Nanobody substitutions against a fasciclin-like protein

The surface our nanobody covers spans helices, strands and loops of a secreted and surface protein containing fasciclin-like repeats, from Bacillaceae. Every structure and outcome here comes from a computer prediction, and real binding may differ.

Target: MVETLKGEGPFTVFAPTDEAFNKLLKDLGITADELLARQDLKDILLYHVLPGKVMSGDLKEGMQAQTLAKKNVTISLDPVQVNEANVVTPDVEASNGVIHVIDKVLLPK

Starting nanobody: EVQLVESGGGLVQTGDSLRLSCAASGSSDYIFMSAWFRQAPGKQRELVARVLLFLFKHYADFAKVRFTISRDTAKQTVYLQMSSLRPEDTAVYYCAVEDFDHEYWGQGTQVTVSS

Here is the predicted structure of the unmutated complex.
């Protein structure tokens, strides 16, 4: 039911580019199939998601934001970054929130 | 609960193109993966393509030149653009999506490619 999503609020997704994912595969020395078979894949994906709709204008230098993986990402400004990843296209509207395109895959620490 | 409705299948000739659509409705936490699978008569269901976190696309070898998967998050719709169709592409095509807790499947749409 749509009401369930409204009760949890909208989501903010940090979406890595294809290039960012391909770089991760190269750095880890694995194939896409191997990445998709990892037991920690869900935690990695949840680390890219914030509860609520956080627009780029809401971001503050040094801000700690808790992800759905229950671990924080750190926001930097000038340039806009999430951890070490640059936000290359902010504020892409989605039906249930907002997407920020980033140039690096976020890995939980 | 997520409900999936596939459309766009049909009877076409070798060399034609088709665009399959999968419309998602209902409630869900967050859909992080969307995919198309297919099953030809007498064969096992096989992956065609998937999209992870809206942008990362992964294709089976047979599909990566001729097929394109895309997702429209504003419409909650997943597409499979198929070009240069061949008789061996004849199959029922299924849409699947995953949220963090559940996997959902559509009923399938028939694609038949004649010589």
């Amino acid at each position: 039911m749509v009401e369930t999503l409204k009760g949890e609020g909208p989501f903010t997704v940090f979406a890595p580019t294809d290039e960012a994912f391909n770089k991760l595969l190269k750095d880890l020395g694995i194939t896409a199939d191997e990445l998709l078979a990892r037991q920690d894949l869900k935690d990695i994906l949840l680390y890219h998601v914030l509860p609520g709709k956080v627009m780029s204008g809401d971001l503050k230098e040094g801000m700690q934001a808790q992800t759905l993986a229950k671990k924080n990402v750190t926001i930097s400004l000038d340039p806009v970054q999430v951890n070490e990843a640059n936000v290359v296209t902010p504020d892409v509207e989605a039906s249930n929130g907002v997407i920020h395109v980033i140039d690096k895959v976020l890995l939980p620490k | 609960e997520v409900q999936l409705v596939e459309s766009g299948g049909g009877l076409v000739q070798t060399g034609d193109s088709l665009r399959l659509s999968c419309a998602a409705s209902g409630s869900s936490d967050y859909i992080f993966m969307s995919a198309w699978f297919r099953q030809a008569p007498g064969k096992q269901r096989e992956l065609v393509a998937r999209v992870l976190l809206f942008l990362f696309k992964h294709y089976a070898d047979f599909a990566k030149v001729r097929f394109t998967i895309s997702r429209d998050t504003a419409k909650q719709t997943v597409y499979l653009q198929m070009s240069s169709l061949r008789p061996e592409d004849t199959a029922v095509y299924y849409c699947a999506v995953e949220d963090f807790d559940h996997e959902y499947w559509g009923q399938g749409t028939q694609v038949t490619v004649s010589s």

Numbering is sequential along each chain, not an antibody scheme. Substitutions are always in the binder, and each round is compared with the baseline, the best design so far.

Problem. The binder's Tyr30, in CDR1, lies against target Phe11, Val13 and Val49, and its Phe56, in CDR2, against Asp18 and Phe21. What would you anticipate from Tyr30 to Met with Phe56 to Val?

Solution. A steep predicted decline, with no reliable placement on the target. Losing both rings may remove too much hydrophobic surface, but neither substitution can be singled out.

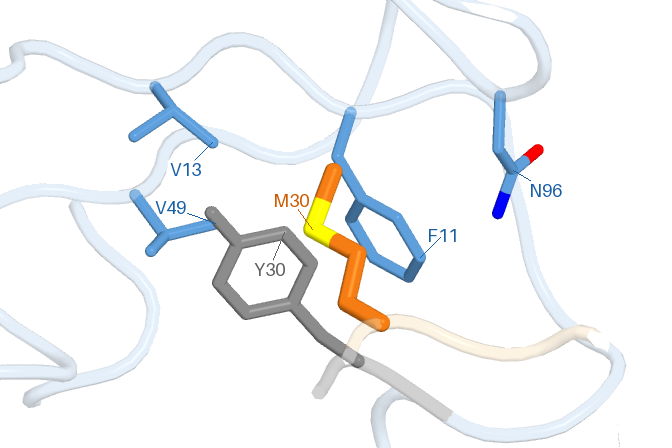
Tyr30 to Met near target Phe11, Val13 and Val49, with the old side chain gray, the new orange and the target blue. Only one of the repeated predictions is pictured each time, with dashes for its possible hydrogen bonds; the text follows the consensus of the predictions, so the two can differ.

Problem. In CDR1, Asp29 grazes target Leu5, Glu8, Phe11 and Asn96, while Phe32 touches Leu45. Does Asp29 to Asn with Phe32 to Tyr gain or lose predicted affinity?

Solution. Neither. Asn29 stays peripheral and Tyr32 keeps Leu45, as suits such similar shapes. The binder's Asp101 loses a salt bridge to target Lys42, while its Gln76 reaches Ser95.

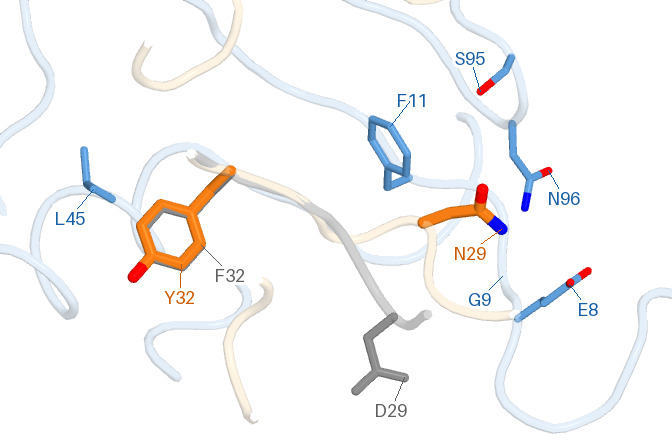
Asp29 to Asn and Phe32 to Tyr near target Phe11 and Leu45, with the old binder laid onto the new pose.

Problem. Leu53, in CDR2, contacts target Leu45 and His48. Phe100, in CDR3, contacts Lys42, Leu45 and Leu46. Does the model favor Leu53 to Ile with Phe100 to Glu?

Solution. It disfavors them. Ile53 keeps its partners, but Glu100 gives up Leu45 and forms no salt bridge with Lys42. The binder shifts, losing hydrogen bonds to target Asp18 and Ser95. Either altered branching or a charge beside leucines could be responsible.

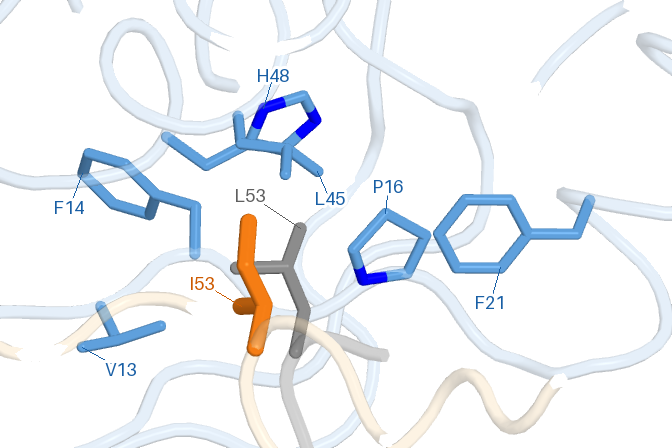
Leu53 to Ile near target Leu45 and His48.

Problem. Tyr30 rests on target Phe11, Val13 and Val49, and Phe54, in CDR2, on Val13 and Ile99. Is predicted binding diminished by Tyr30 to Phe with Phe54 to Tyr?

Solution. No, it is enhanced, and this pair enters the baseline. Both rings keep their partners, and the binder's Leu52 reaches target Leu36. Shedding a hydroxyl may suit the nonpolar patch at position 30, though the credit cannot be divided.

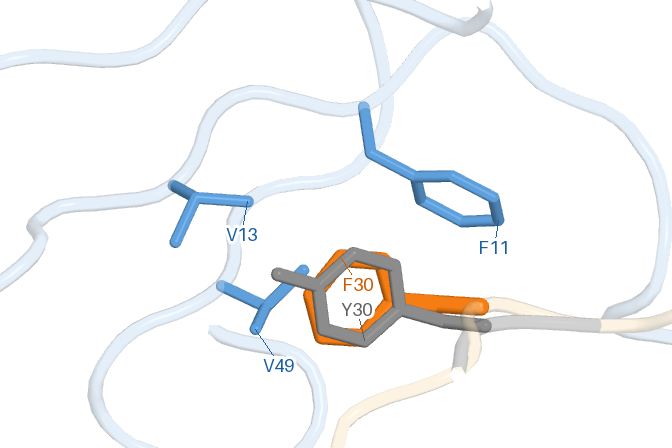
Tyr30 to Phe against target Phe11, Val13 and Val49.

Problem. Ser28, in CDR1, skims target Gly7, and Phe32 now touches Lys42 and Leu45. What is the predicted verdict on Ser28 to Thr with Phe32 to Tyr?

Solution. Indifferent. The contacts persist, so the added methyl and hydroxyl apparently find little to do.

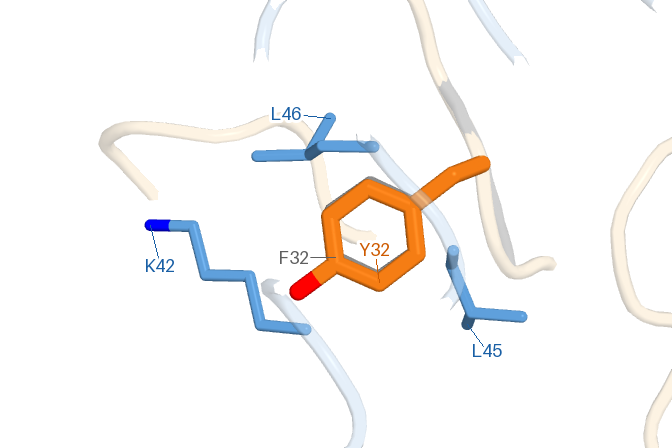
Phe32 to Tyr near target Lys42, Leu45 and Leu46.

Problem. In CDR3, Asp99 brushes target Lys42, and Asp101 brushes Lys6 and Lys42. What would you expect from Asp99 to Lys with Asp101 to Gly?

Solution. A large predicted decline, leaving the binder's position uncertain. Removing acids and adding a positive charge near target lysines is plausibly unfavorable, and glycine may loosen the loop.

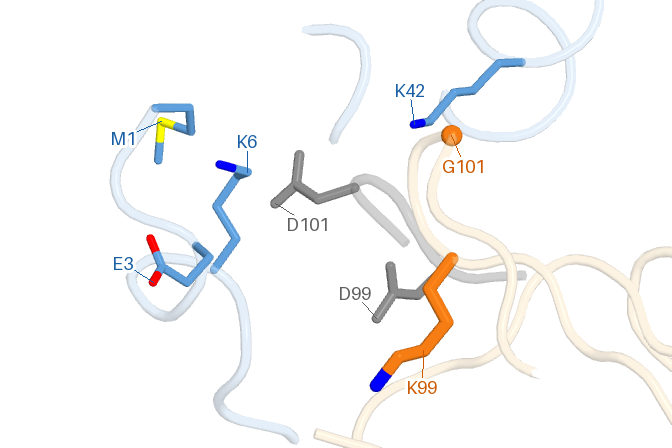
Asp99 to Lys and Asp101 to Gly near target Lys6 and Lys42, with the variant laid onto the earlier pose.

Problem. Tyr54 sits on target Val13 and Ile99. Does Tyr54 to Ile gain or lose predicted affinity?

Solution. Neither. Ile54 keeps Ile99 and trades Val13 for Ala15, while the binder's Leu53 reaches Phe21. A ring seems dispensable on these nonpolar strands.

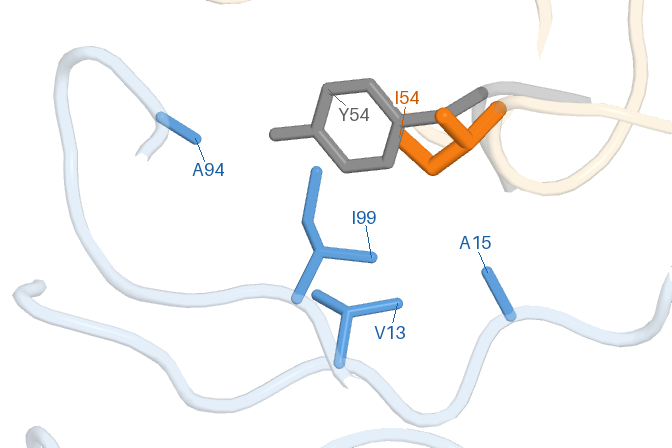
Tyr54 to Ile near target Val13, Ala15 and Ile99.

Problem. Ser28 is just within reach of target Gly7, and Leu53 meets Leu45 and His48. Does the model favor Ser28 to Leu with Leu53 to Val?

Solution. It strongly disfavors them. Leu28 finds no lasting partner, Val53 loses His48, and the framework's Thr73 leaves target Ile99. Valine may be too short, although it is not tested alone.

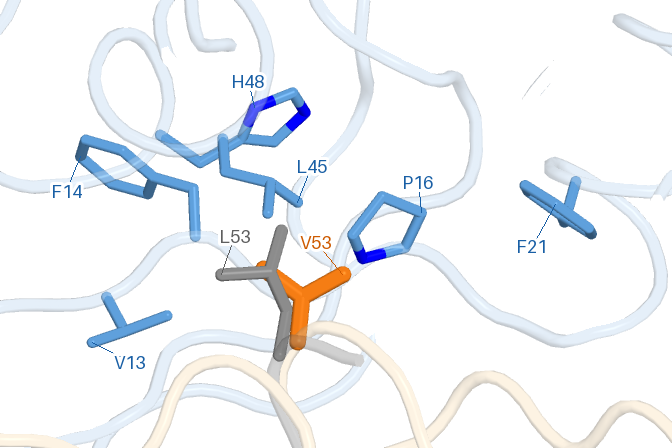
Leu53 to Val near target Leu45 and His48.

Problem. Met33, in CDR1, has no consistent target contact. Phe100 now touches Lys6, Phe11, Leu46 and Leu68, and has a backbone hydrogen bond with Lys42. Is predicted binding diminished by Met33 to Ile with Phe100 to Tyr?

Solution. No, it is enhanced, and both join the baseline. Ile33 reaches target Leu45. Tyr100 lies against Lys42 and Leu46, keeps the backbone bond and hydrogen-bonds to Asp43, while the binder's Glu98 forms a salt bridge with Lys42. Added packing and polar pairing may both help.

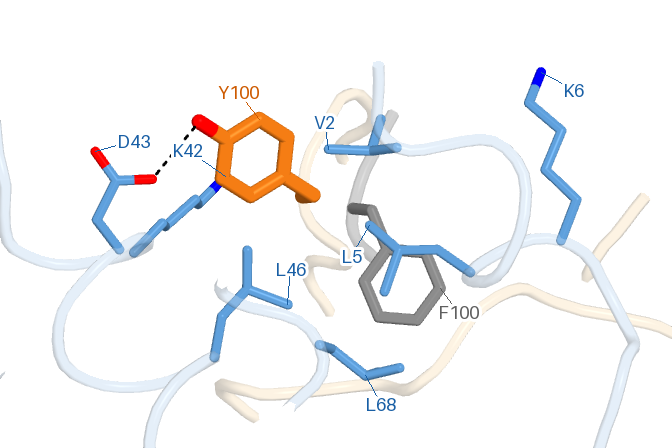
Phe100 to Tyr near target Lys42, Asp43 and Leu46.

Problem. Asp29 now touches target Leu5 and hydrogen-bonds to the backbone of Lys6 and Gly7. Tyr54 covers Val13 and Ile99. What is the predicted verdict on Asp29 to Gly with Tyr54 to Leu?

Solution. Unfavorable. Gly29 loses those bonds, Leu54 retains only Ile99, and the binder's Thr73 loses Glu93 and Ile99. Since isoleucine is tolerated at 54, the missing ring alone is an unlikely explanation.

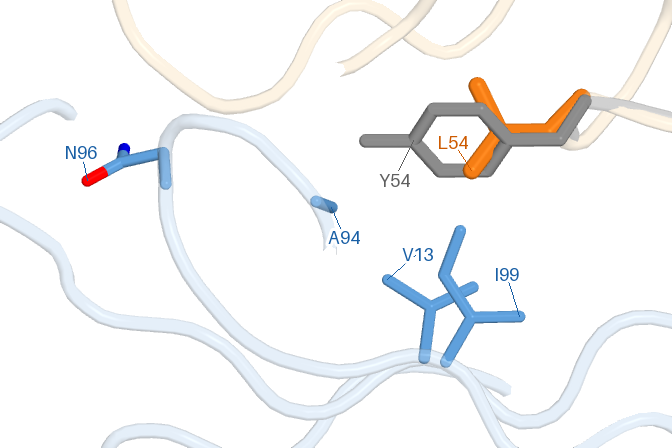
Tyr54 to Leu near target Val13 and Ile99.

Problem. Phe32 contacts target Leu45 and Leu46, and Leu53 contacts Leu45 and His48. What would you anticipate from Phe32 to Tyr with Leu53 to Ile?

Solution. A sharp predicted decline. Tyr32 adds Lys42 and Ile53 adds Pro16, yet hydrogen bonds to target Gly7 and Asp18 disappear. Tyr32 seems harmless in earlier rounds, so suspicion falls on isoleucine, whose branch near the backbone may displace its neighbors.

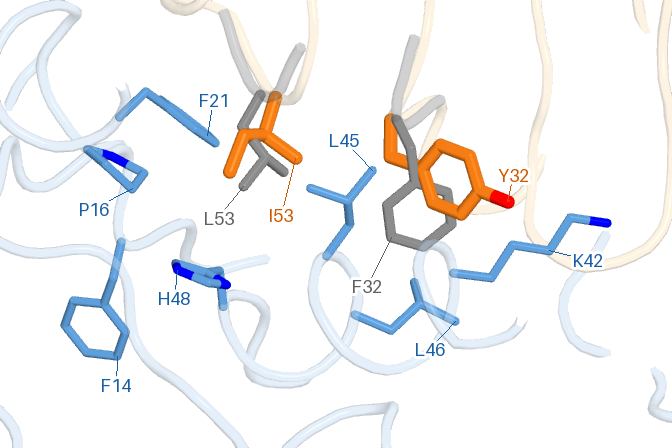
Phe32 to Tyr and Leu53 to Ile near target Pro16, Leu45 and His48.

Problem. Phe56 leans on target Asp18 and Phe21. Does Phe56 to Met gain or lose predicted affinity?

Solution. It gains, and becomes the baseline. Met56 keeps Phe21 and trades Asp18 for Pro16, while the binder's Tyr54 reaches Ala15. A long, flexible side chain probably fits this nonpolar spot better than a rigid ring.

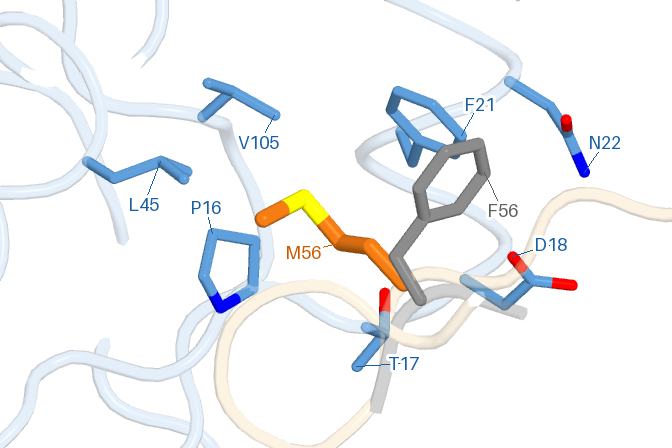
Phe56 to Met near target Pro16, Asp18 and Phe21.

Problem. Asp29 now rests against target Lys6, and Leu52, in CDR2, against Leu36 and Leu45. Does the model favor Asp29 to Trp with Leu52 to Val?

Solution. It has no clear preference. Trp29 keeps Lys6 and Val52 loses Leu36. A new salt bridge from the binder's Arg50 to target Asp33 may compensate.

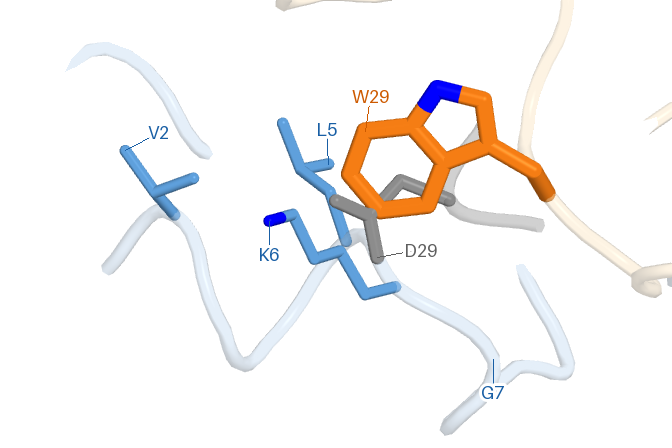
Asp29 to Trp near target Lys6 and Gly7.

Problem. In the current baseline, Tyr100 touches target Met1. Is predicted binding diminished by Tyr100 to Trp?

Solution. No, it is essentially unchanged. Trp100 spreads across Lys6, Gly7, Lys42, Leu46 and Leu68, but the binder's Glu98 and Asp99 lose their bonds to Lys42, perhaps canceling the benefit.

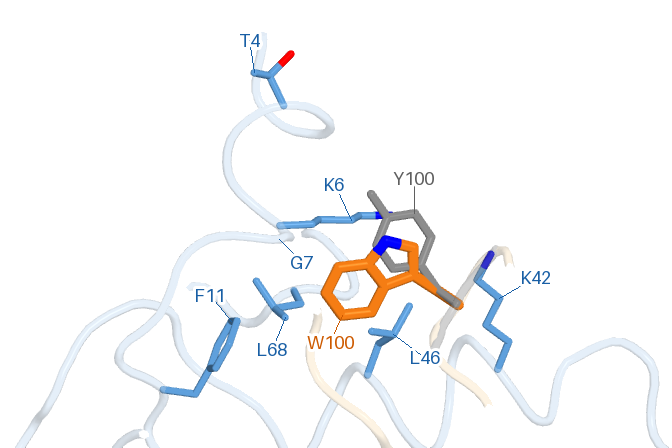
Tyr100 to Trp near target Lys6, Lys42, Leu46 and Leu68.

Problem. Leu53 nestles against target Leu45 and His48. What is the predicted verdict on Leu53 to Asn?

Solution. Strongly unfavorable, with no dependable bound arrangement. Asparagine resembles leucine in shape but is polar. Together with the isoleucine and valine rounds, this suggests that the site needs both leucine's shape and its hydrophobicity.

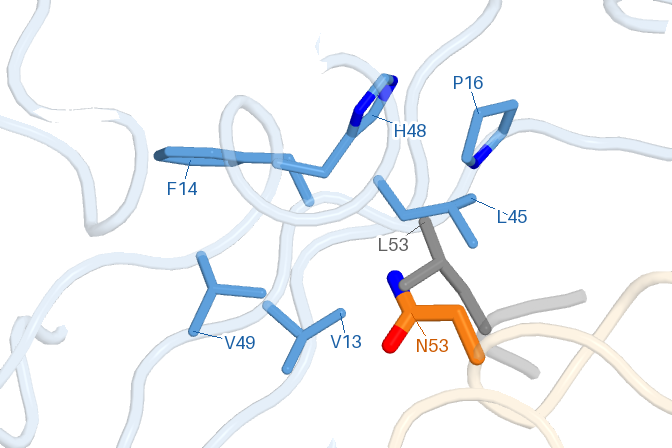
Leu53 to Asn near target Leu45 and His48.

Problem. Phe32 lies on target Leu45 and Leu46, and Leu55, in CDR2, on Pro16, Thr17 and Val101. What would you expect from Phe32 to Asp with Leu55 to Phe?

Solution. A predicted improvement, and both are kept. Asp32 gives up Leu46 but holds Leu45 and forms a salt bridge with Lys42. Phe55 keeps its partners and adds Ala15 and Ile99. Charge pairing and broader coverage of the strands could each contribute.

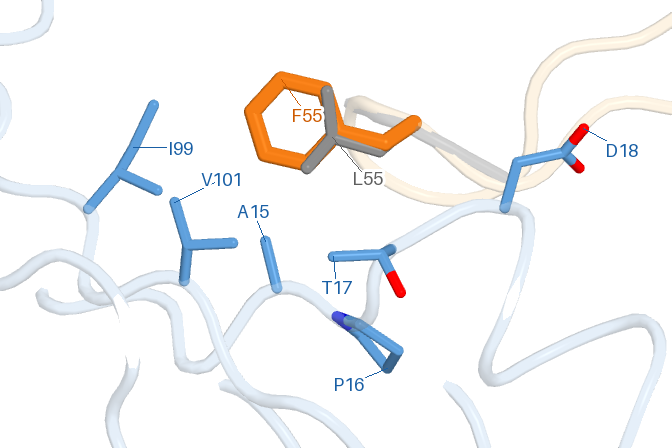
Leu55 to Phe near target Ala15, Pro16, Ile99 and Val101.

This last design is the best overall, with a confidently modelled interface and far better predicted binding than the start. It carries Tyr30 to Phe, Phe32 to Asp, Met33 to Ile, Phe54 to Tyr, Leu55 to Phe, Phe56 to Met and Phe100 to Tyr.

Final nanobody: EVQLVESGGGLVQTGDSLRLSCAASGSSDFIDISAWFRQAPGKQRELVARVLLYFMKHYADFAKVRFTISRDTAKQTVYLQMSSLRPEDTAVYYCAVEDYDHEYWGQGTQVTVSS

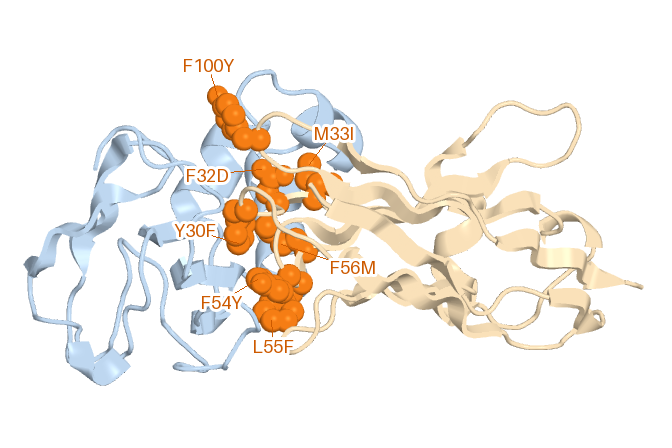
The final complex, with the target pale blue, the binder pale orange and side chains that differ from the start as orange spheres.

What, then, does this target want? The predictions favor a hydrophobic center built on CDR2: leucine at binder position 53 against target Leu45 and His48, tyrosine or isoleucine at 54 against Ile99, and methionine at 56 against Pro16 and Phe21. With less certainty, since they arrive in pairs, they favor phenylalanines at 30 and 55 over the target's strands and isoleucine at 33 beside Leu45.

Around target Lys42, they favor acidic binder residues, here Asp32 and Glu98, with an aromatic side chain at 100 that can reach Leu46. Better designs also retain the backbone hydrogen bonds from binder Lys57 to target Asp18 and from Thr73 to Ser95. The predictions argue against a polar residue at 53, probably against beta-branched ones there too, and against replacing the CDR3 aspartates with lysine and glycine.